Mutating a nanobody against a plasmid stabilization system protein

The target, a plasmid stabilization system protein from Cyanophyceae, has the sequence: MGTYSFSDAALADLETISVSLSEINPDLAIRFFEKVRDKCRQFAQFPNMGKNYSHIKTNLRGLIVENHIIFYFPRPDGIDIVRIINGYRDLESLNI

The binder, a nanobody of 125 residues, starts from the sequence: QVQLVESGGGVVQPGRSLRLSCAASGSTTRGFFVGWYRQAPGKQRELVASINVGRGRANYADSVKGRFTISRDNSKNTMYLQMNSLKPEDTAVYYCYALVWERPSSYTRELDIYWGQGTQVTVSS

Predicted starting complex, target first:
């Protein structure tokens, strides 16, 4: 079975996003958290399903939850989540 | 694993107060948010209050703002819901929840959600 793991940077990204959503409505933060968890479980089973972002960094892939891209590297047995970035940002300027 | 245990529910008259407690076990987890839902008979669950573990900011449903206060005691790994000026419409089963990340193995950091079993609050004359 595939597994997923969050880096420290990805956990910090998730916390920042969740805090912002909770200030609007706490239910938004919970729903976002659930969707991220469910998508990570899904993509851990199919690590190459995400969009190719190799032009940003070798072997980088991404999956989308609402307005955010969850960037990850595939493993033979799952995925490693490295960042969660607002999809409206300039992706070429990111340090991943 | 995380277990959440609620206490402090009961039967009270309108206008009175109750304080709910939620004790967490499981020393290997890290919380993002902890909070309270409630569910009245025949109704969908309603989010009541939440607090971000790291920053300590609380957020409330409009129906309870100004009457309910969420807080945490980190030394006891316990969160509280102070419910003042209780109304009959506050009658429900109250559940605590936690949004966490945890390390189920040396190689993984995963997200999870835990719910308590609930405590009954009844507000009636």
């Amino acid at each position: 079975m595939g597994t997923y793991s969050f880096s420290d940077a990805a956990l910090a990204d998730l916390e920042t996003i969740s805090v912002s959503l909770s200030e609007i409505n706490p239910d938004l933060a919970i729903r976002f958290f659930e969707k991220v968890r469910d998508k990570c479980r899904q993509f851990a089973q199919f690590p190459n399903m995400g969009k190719n972002y190799s032009h940003i960094k070798t072997n980088l892939r991404g999956l989308i939850v609402e307005n955010h891209i969850i960037f990850y590297f595939p493993r033979p047995d799952g995925i490693d989540i490295v960042r969660i970035i607002n999809g409206y940002r300039d992706l070429e300027s990111l340090n991943i | 694993q995380v277990q959440l245990v609620e206490s402090g529910g009961g039967v009270v008259q309108p206008g009175r107060s109750l304080r709910l407690s939620c004790a967490a076990s499981g020393s290997t987890t890290r919380g993002f948010f902890v909070g309270w839902y409630r569910q009245a008979p025949g109704k969908q669950r309603e989010l009541v209050a939440s607090i971000n573990v790291g920053r300590g900011r609380a957020n409330y449903a409009d129906s309870v703002k100004g009457r309910f206060t969420i807080s945490r005691d980190n030394s006891k790994n316990t969160m509280y819901l102070q419910m003042n000026s209780l109304k009959p419409e506050d009658t429900a089963v109250y559940y605590c929840y936690a949004l966490v990340w945890e390390r189920p193995s040396s190689y993984t950091r995963e997200l999870d959600i835990y719910w308590g079993q609930g405590t009954q609050v009844t507000v009636s004359s």

Residues are numbered sequentially along each chain, not by an antibody scheme. The site spans a target strand around Tyr4 to Phe6 and two helical stretches. One carries Leu11, Leu14, Glu15, Val19, Ser22 and Glu23, and the other Ile30, Phe33 and Arg37. The nanobody's CDR1 and CDR2 loops lie mainly against the first stretch, while CDR3 reaches the second and runs along the strand.

All structures and changes in binding here come from computation, not experiment. Each variant is made from the best design so far, called the incumbent, and compared with it. Mutations are always in the binder and come in pairs, so their separate effects remain uncertain.

The first variant changes glutamate 110 to aspartate and isoleucine 113 to valine, both in CDR3. Glu110 rests on the target's Tyr4, and Ile113 on its Phe33, Glu34 and Arg37. Predicted affinity is much lower. Asp110 only grazes Tyr4, Val113 no longer reaches Arg37, and binder Arg109 loses its backbone hydrogen bond to target Ser5. Each side chain is one carbon smaller, which probably loosens the loop's fit.

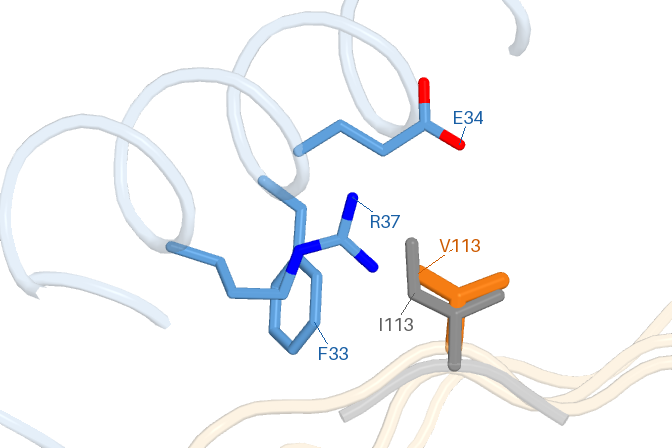
Isoleucine 113 to valine beside target Phe33, Glu34 and Arg37, with the old side chain gray, the new one orange and target residues blue. Throughout, dashed lines are the polar contacts of just the one model drawn; the discussion ignores those that don't recur across predictions.

The next variant takes valine 100 to alanine and leucine 111 to glutamate. Val100 hardly meets the target's Phe33, whereas Leu111 sits among target Phe6, Leu14, Phe33 and Arg37 and makes a backbone hydrogen bond to Tyr4. The predicted effect is strongly negative. No reliable binding geometry emerges, so new contacts cannot be read. A plausible cause is the cost of burying a charge in a largely hydrophobic pocket, even with Arg37 nearby.

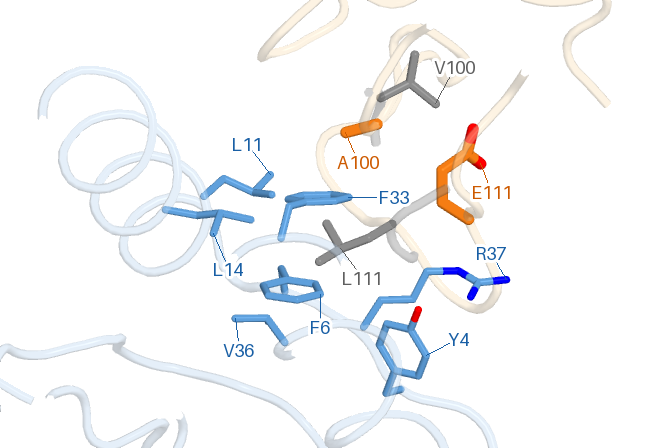
Leucine 111 to glutamate and valine 100 to alanine, with target Phe6, Leu14, Phe33 and Arg37.

Leucine 111 to serine is paired with asparagine 59 to leucine, which replaces a CDR2 residue lying against the target's Ser22 and Glu23. This variant falls far behind in the prediction. Again the binder cannot be placed with confidence. A small, polar serine would probably leave the pocket around residue 111 underfilled.

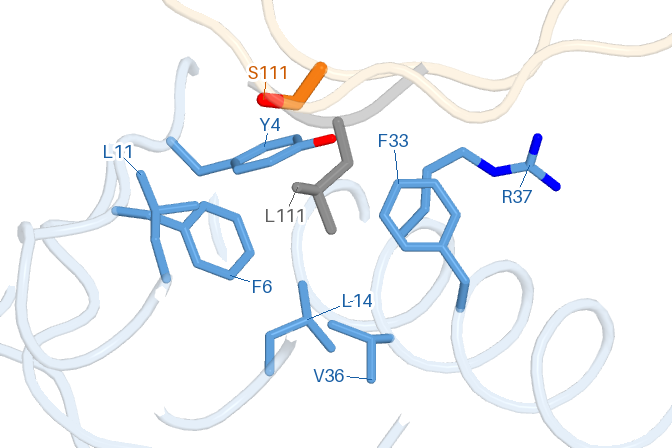
Leucine 111 to serine, with target Phe6, Leu14, Phe33 and Arg37.

Another variant changes phenylalanine 32 to methionine and arginine 109 to asparagine. Phe32, in CDR1, covers the target's Leu11, Leu14, Glu15 and Phe33. Arg109 hydrogen bonds to target Ser5 and Phe6 and forms a salt bridge with Asp8. The pair is computed to be highly unfavorable. Met32 misses Leu11. Asn109 touches that leucine and keeps a backbone bond to Phe6, but the Ser5 bond and the salt bridge disappear. Both the lost ring and the lost charge may matter.

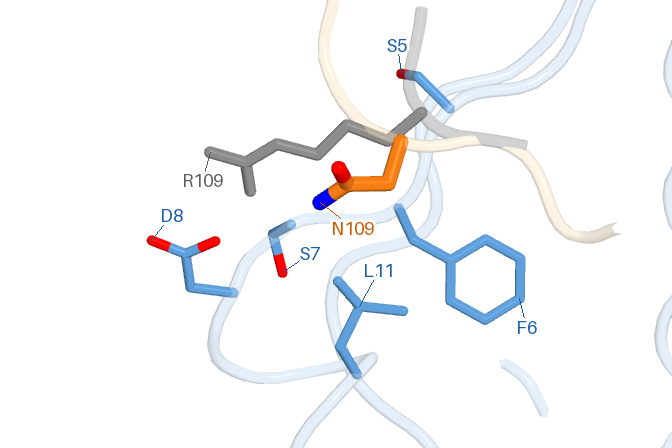
Arginine 109 to asparagine, with target Ser5, Phe6, Asp8 and Leu11.

Phenylalanine 33 to glutamine comes with tyrosine 97 to leucine. The binder's own Phe33 lies on target Ser18, Val19 and Ser22, and Tyr97 on target Ile30. Predicted binding is greatly reduced. Leu97 still meets Ile30, but Gln33 leaves Val19 and only brushes the nearby surface. A flexible, polar side chain seems a poor substitute for a flat ring against this helix.

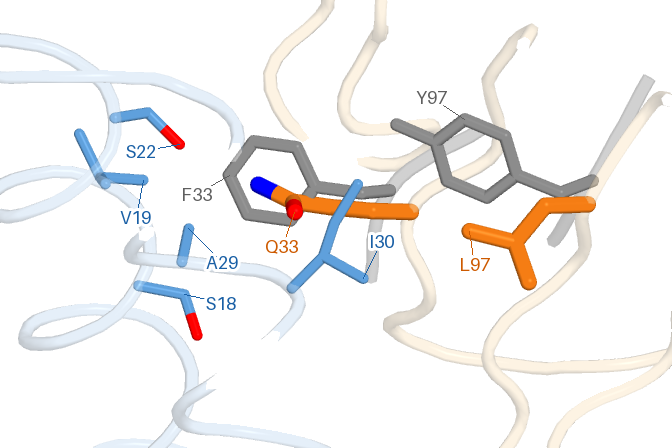
Phenylalanine 33 to glutamine and tyrosine 97 to leucine, with target Ser18, Val19, Ser22 and Ile30.

The following variant changes phenylalanine 32 to isoleucine and valine 100 to threonine, altering the ring over the target's Leu11 and Leu14 and a residue at the fringe of its Phe33. It comes out well behind in the prediction. Thr100 remains marginal, Ile32 fails to reach Leu11, and binder Arg109 loses a hydrogen bond to the backbone of target Phe6. Hydrophobicity alone may not suffice at position 32.

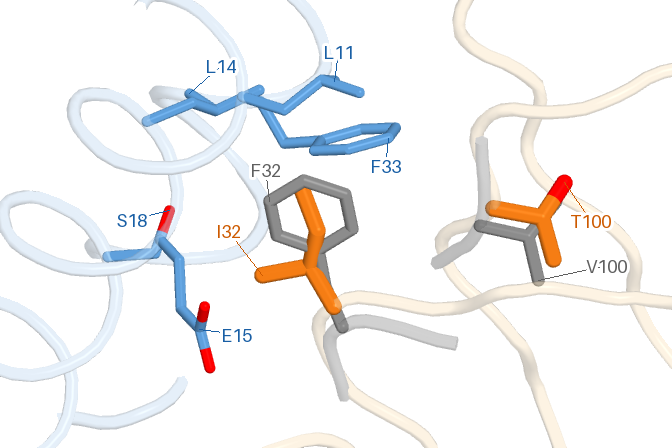
Phenylalanine 32 to isoleucine and valine 100 to threonine, with target Leu11, Leu14, Glu15 and Phe33.

Tyrosine 97 to asparagine replaces the ring on target Ile30, while leucine 111 to tyrosine puts a ring in the pocket by target Phe6 and Leu14. Predicted affinity drops sharply. Asn97 makes no lasting contact. Tyr111 reaches the target's Val36 and hydrogen bonds to the backbone of its Phe33, but loses the bond to Tyr4. The binder's Phe32 and Phe33 also give up contacts, suggesting that the bulky tyrosine disturbs the surrounding fit.

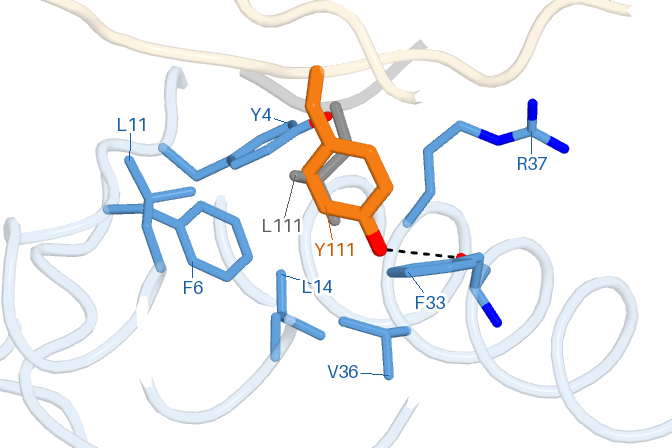
Leucine 111 to tyrosine, with target Tyr4, Phe6, Leu14, Phe33 and Val36.

Next come asparagine 59 to histidine, beside the target's Ser22 and Glu23, and arginine 109 to glutamate, at the salt bridge with its Asp8. The predicted effect is negative. His59 has no stable partner. Glu109 touches target Ser5 and hydrogen bonds to the Phe6 backbone, but the salt bridge is gone. A negative charge is probably ill suited to the neighborhood of Asp8.

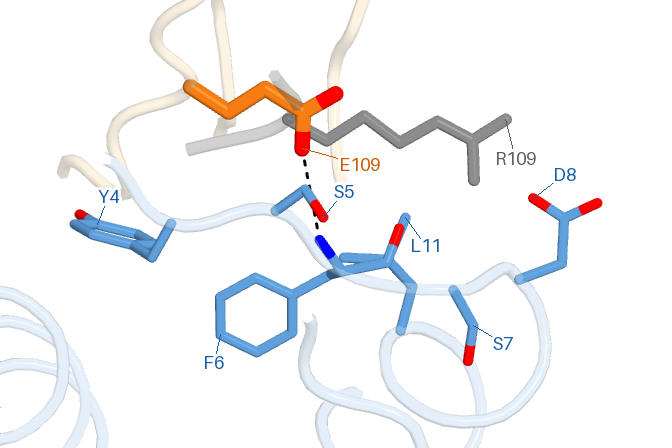
Arginine 109 to glutamate, with target Ser5, Phe6 and Asp8.

Serine 50 to arginine lengthens a CDR2 residue that scarcely reaches target Pro26, and tyrosine 97 to isoleucine alters the contact with target Ile30. Predicted binding is reduced. Ile97 keeps that contact and Arg50 gains a hydrogen bond to the target's Ser22, but binder Phe33 loses its packing on the same serine. The arginine may simply trade one interaction for another.

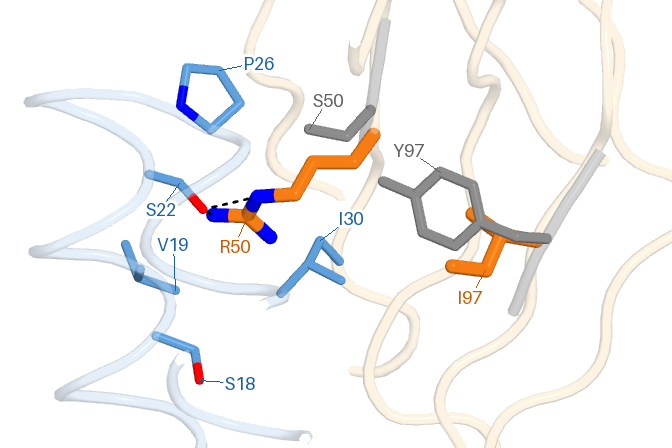
Serine 50 to arginine and tyrosine 97 to isoleucine, with target Ser22, Pro26 and Ile30.

Phenylalanine 33 to leucine and leucine 99 to phenylalanine together exchange two side chains. The original ring lies on the target's Ser18, Val19 and Ser22, and the leucine on its Ile30 and Phe33. The exchange is computed to be very unfavorable. Leu33 holds only Val19, while Phe99 spreads onto target Ser18 and Ala29. The added ring evidently does not make up for the one removed, and may itself crowd the interface.

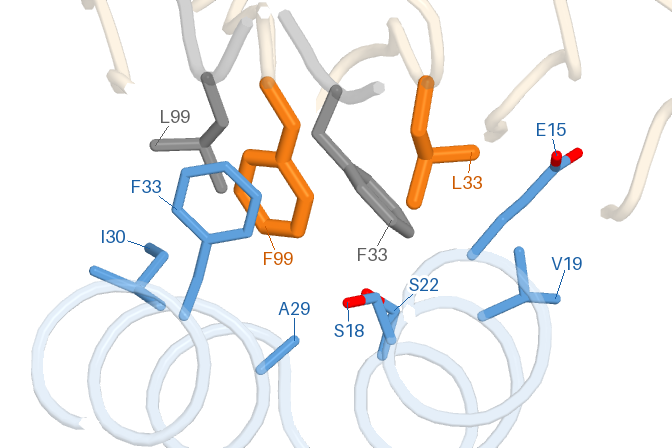
Leucine 99 to phenylalanine and phenylalanine 33 to leucine, with target Ser18, Val19, Ala29, Ile30 and Phe33.

A further variant combines asparagine 59 to tyrosine, by target Ser22 and Glu23, with leucine 111 to methionine, in the hydrophobic pocket. Predicted affinity is far lower. Tyr59 moves onto the target's Val19, which binder Asn52 no longer touches. Met111 keeps the bond to target Tyr4 and reaches Val36, but loses Phe33. An unbranched chain may fit the pocket poorly, or the tyrosine may unsettle CDR2.

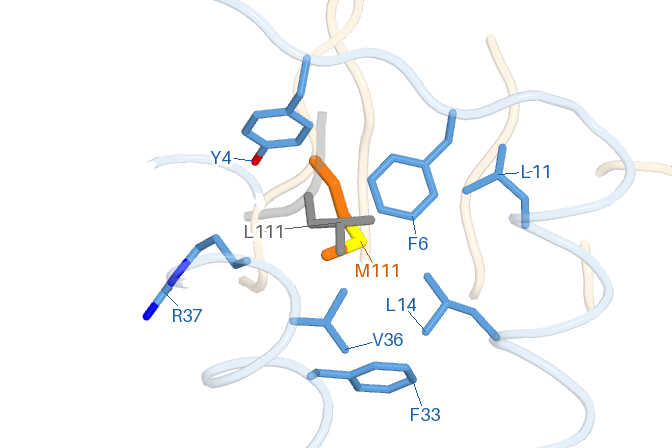
Leucine 111 to methionine, with target Tyr4, Phe6, Phe33 and Val36.

Tyrosine 97 to serine and arginine 109 to valine shorten the residues facing the target's Ile30 and Asp8, respectively. The prediction puts this variant far behind. The binder shifts on the target: Val109 pairs its backbone with Tyr4 instead of Phe6, and Ser97 hardly reaches Ile30. Binder Phe32 also leaves target Leu11, Leu14 and Phe33. The original residues may help hold the whole nanobody in register.

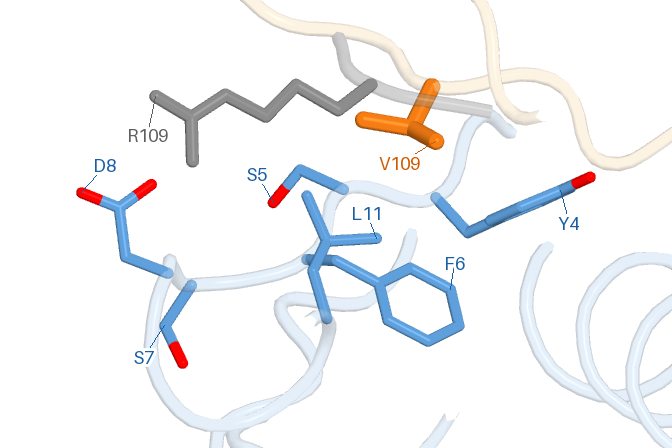
Arginine 109 to valine, with target Tyr4, Ser5, Phe6 and Asp8.

Arginine 57 to asparagine accompanies valine 100 to tryptophan. Arg57, in CDR2, forms a salt bridge with target Glu23, while Val100 skims target Phe33. The pair is computed to be unfavorable. Asn57 only just reaches Glu23, and Trp100 adds no real contact despite its size. The missing salt bridge is the likelier cause.

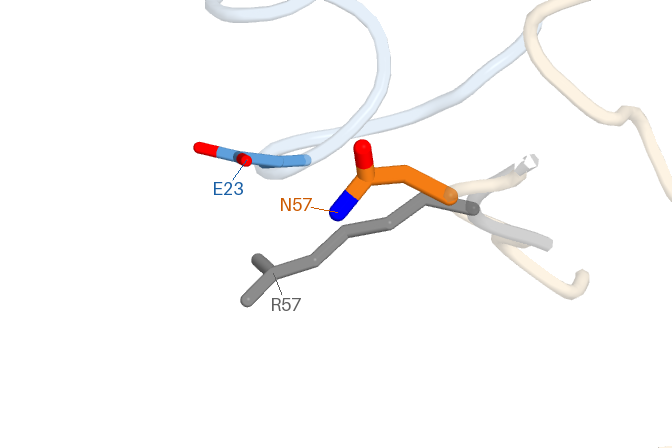
Arginine 57 to asparagine, with target Glu23.

Phenylalanine 32 to leucine is tested with arginine 55 to serine. Phe32 covers the patch around target Leu11 and Leu14, and Arg55 hydrogen bonds to target Thr16 and rests on Val19. Predicted affinity is lower. Leu32 retains the target's Leu14 and Phe33 but loses Leu11 and Glu15, and Ser55 makes no persistent contact. Both replacements appear too short to cover the same stretch of helix.

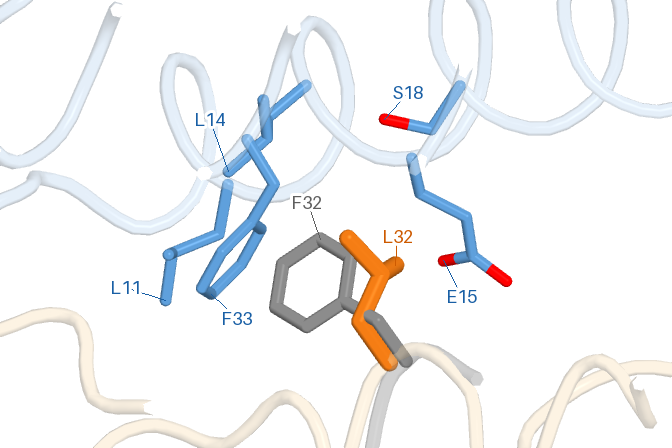
Phenylalanine 32 to leucine, with target Leu11, Leu14, Glu15 and Phe33.

Leucine 99 to glutamine and leucine 111 to isoleucine alter the residue on target Ile30 and Phe33 and the residue in the adjoining pocket. Predicted binding is improved, and this variant becomes the incumbent, carrying both mutations forward. Gln99 keeps the same partners. Ile111 adds the target's Val36 while retaining the pocket contacts and the Tyr4 bond. Tyrosine and methionine also reach Val36, but each sacrifices another interaction, so isoleucine's shape may fit best, although Gln99 could contribute. Binder Leu47 loses target Asp27 and Ile30, as in several variants that fall behind, so that loss alone does not decide the outcome.

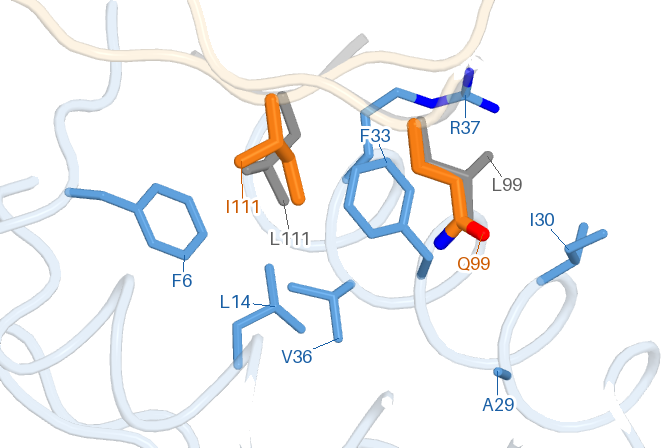
Leucine 111 to isoleucine and leucine 99 to glutamine, with target Phe6, Leu14, Ile30, Phe33 and Val36.

On this incumbent, phenylalanine 32 to serine and arginine 57 to glutamate replace the ring over target Leu11 and Leu14 and the partner of target Glu23. The predicted effect is negative and large. Ser32 has no steady hold on the target, and Glu57 sits close to Glu23. The variant probably pays both for lost hydrophobic packing and for repulsion between like charges.

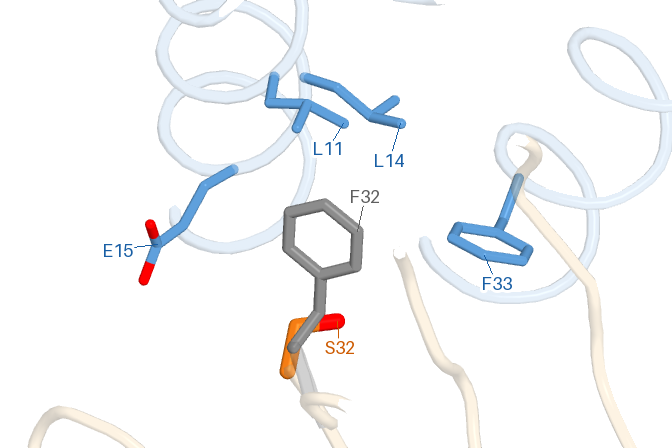
Phenylalanine 32 to serine, with target Leu11, Leu14, Glu15 and Phe33.

Glycine 54 to serine and asparagine 59 to isoleucine both lie in CDR2. In the incumbent, Gly54 barely reaches the target's Glu15, and Asn59 hydrogen bonds to its Ser22. This variant comes out ahead in the prediction and takes over as the incumbent, with both mutations retained. Ser54 hydrogen bonds to Glu15, and Ile59 packs against Ser22. A small hydroxyl suits a nearby carboxylate and may explain the gain. Isoleucine preserves contact with Ser22, unlike histidine or tyrosine, but its own contribution is unresolved.

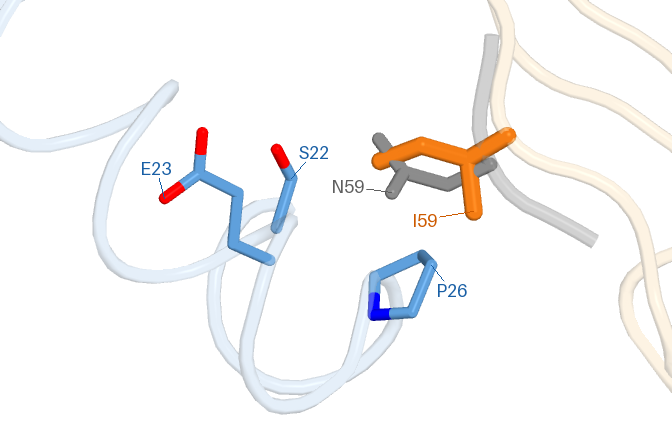
Asparagine 59 to isoleucine, with target Ser22, Glu23 and Pro26.

Phenylalanine 32 to tryptophan is then combined with arginine 109 to asparagine. Phe32 still covers target Leu11, Leu14, Glu15 and Phe33, and Arg109 binds the strand and bridges to target Asp8. Predicted binding is reduced. Trp32 keeps the hydrophobic partners but loses Glu15. Asn109 preserves the hydrogen bonds to the strand but not the salt bridge, suggesting that arginine's charge matters beyond the backbone pairing, though the larger ring may share the cost.

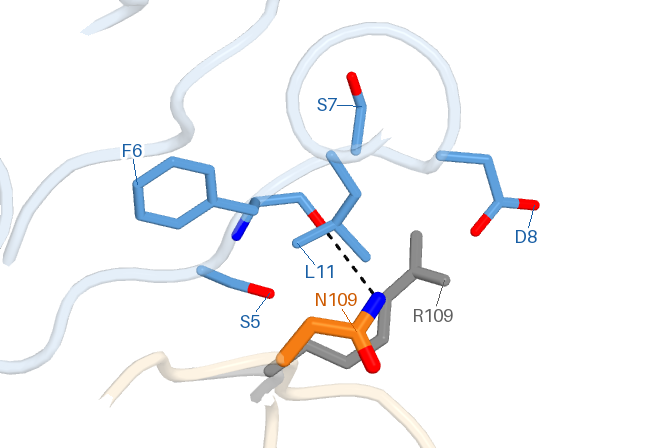
Arginine 109 to asparagine, with target Ser5, Phe6, Asp8 and Leu11.

The best design overall therefore carries glycine 54 to serine, asparagine 59 to isoleucine, leucine 99 to glutamine and leucine 111 to isoleucine. It comes out ahead of the start in the prediction, and its interface is modelled with confidence.

Its sequence is: QVQLVESGGGVVQPGRSLRLSCAASGSTTRGFFVGWYRQAPGKQRELVASINVSRGRAIYADSVKGRFTISRDNSKNTMYLQMNSLKPEDTAVYYCYAQVWERPSSYTREIDIYWGQGTQVTVSS

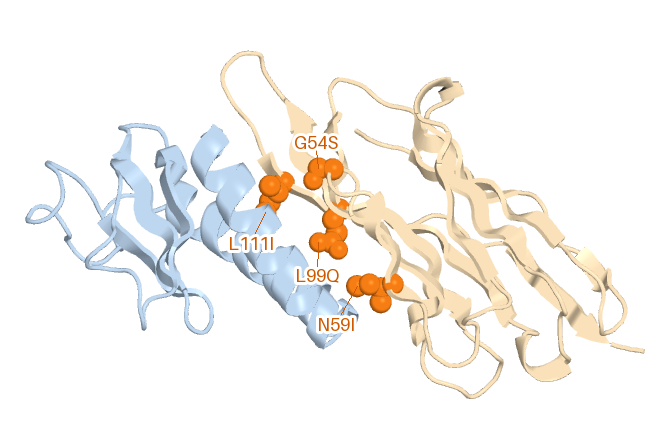
The whole final complex, with the target pale blue, the binder pale orange and the side chains that differ from the start as orange spheres.

For this target, the predictions favor a hydrophobic center. Binder position 111 needs a branched aliphatic side chain, isoleucine in the best design, among the target's Phe6, Leu14, Phe33 and Val36. Phenylalanines at binder positions 32 and 33 cover the helix from target Leu11 to Ser22, and Tyr97 and Ile113 rest on target Ile30. Every variant that replaces one of these last four residues falls behind in the prediction, though always alongside a second mutation.

Around that center, the predictions favor backbone pairing between CDR3 and the target strand, together with complementary polar groups. Binder Arg109 faces target Asp8, Arg57 faces Glu23, and Ser54 bonds to Glu15. In the final model, binder Asp112 also forms salt bridges with target Arg37 and Arg41. The changes to avoid, by these predictions, are polar or oversized residues at position 111, loss of the aromatic rings, shorter side chains at 110 and 113 together, and neutral or acidic residues in place of the arginines that meet the target's carboxylates.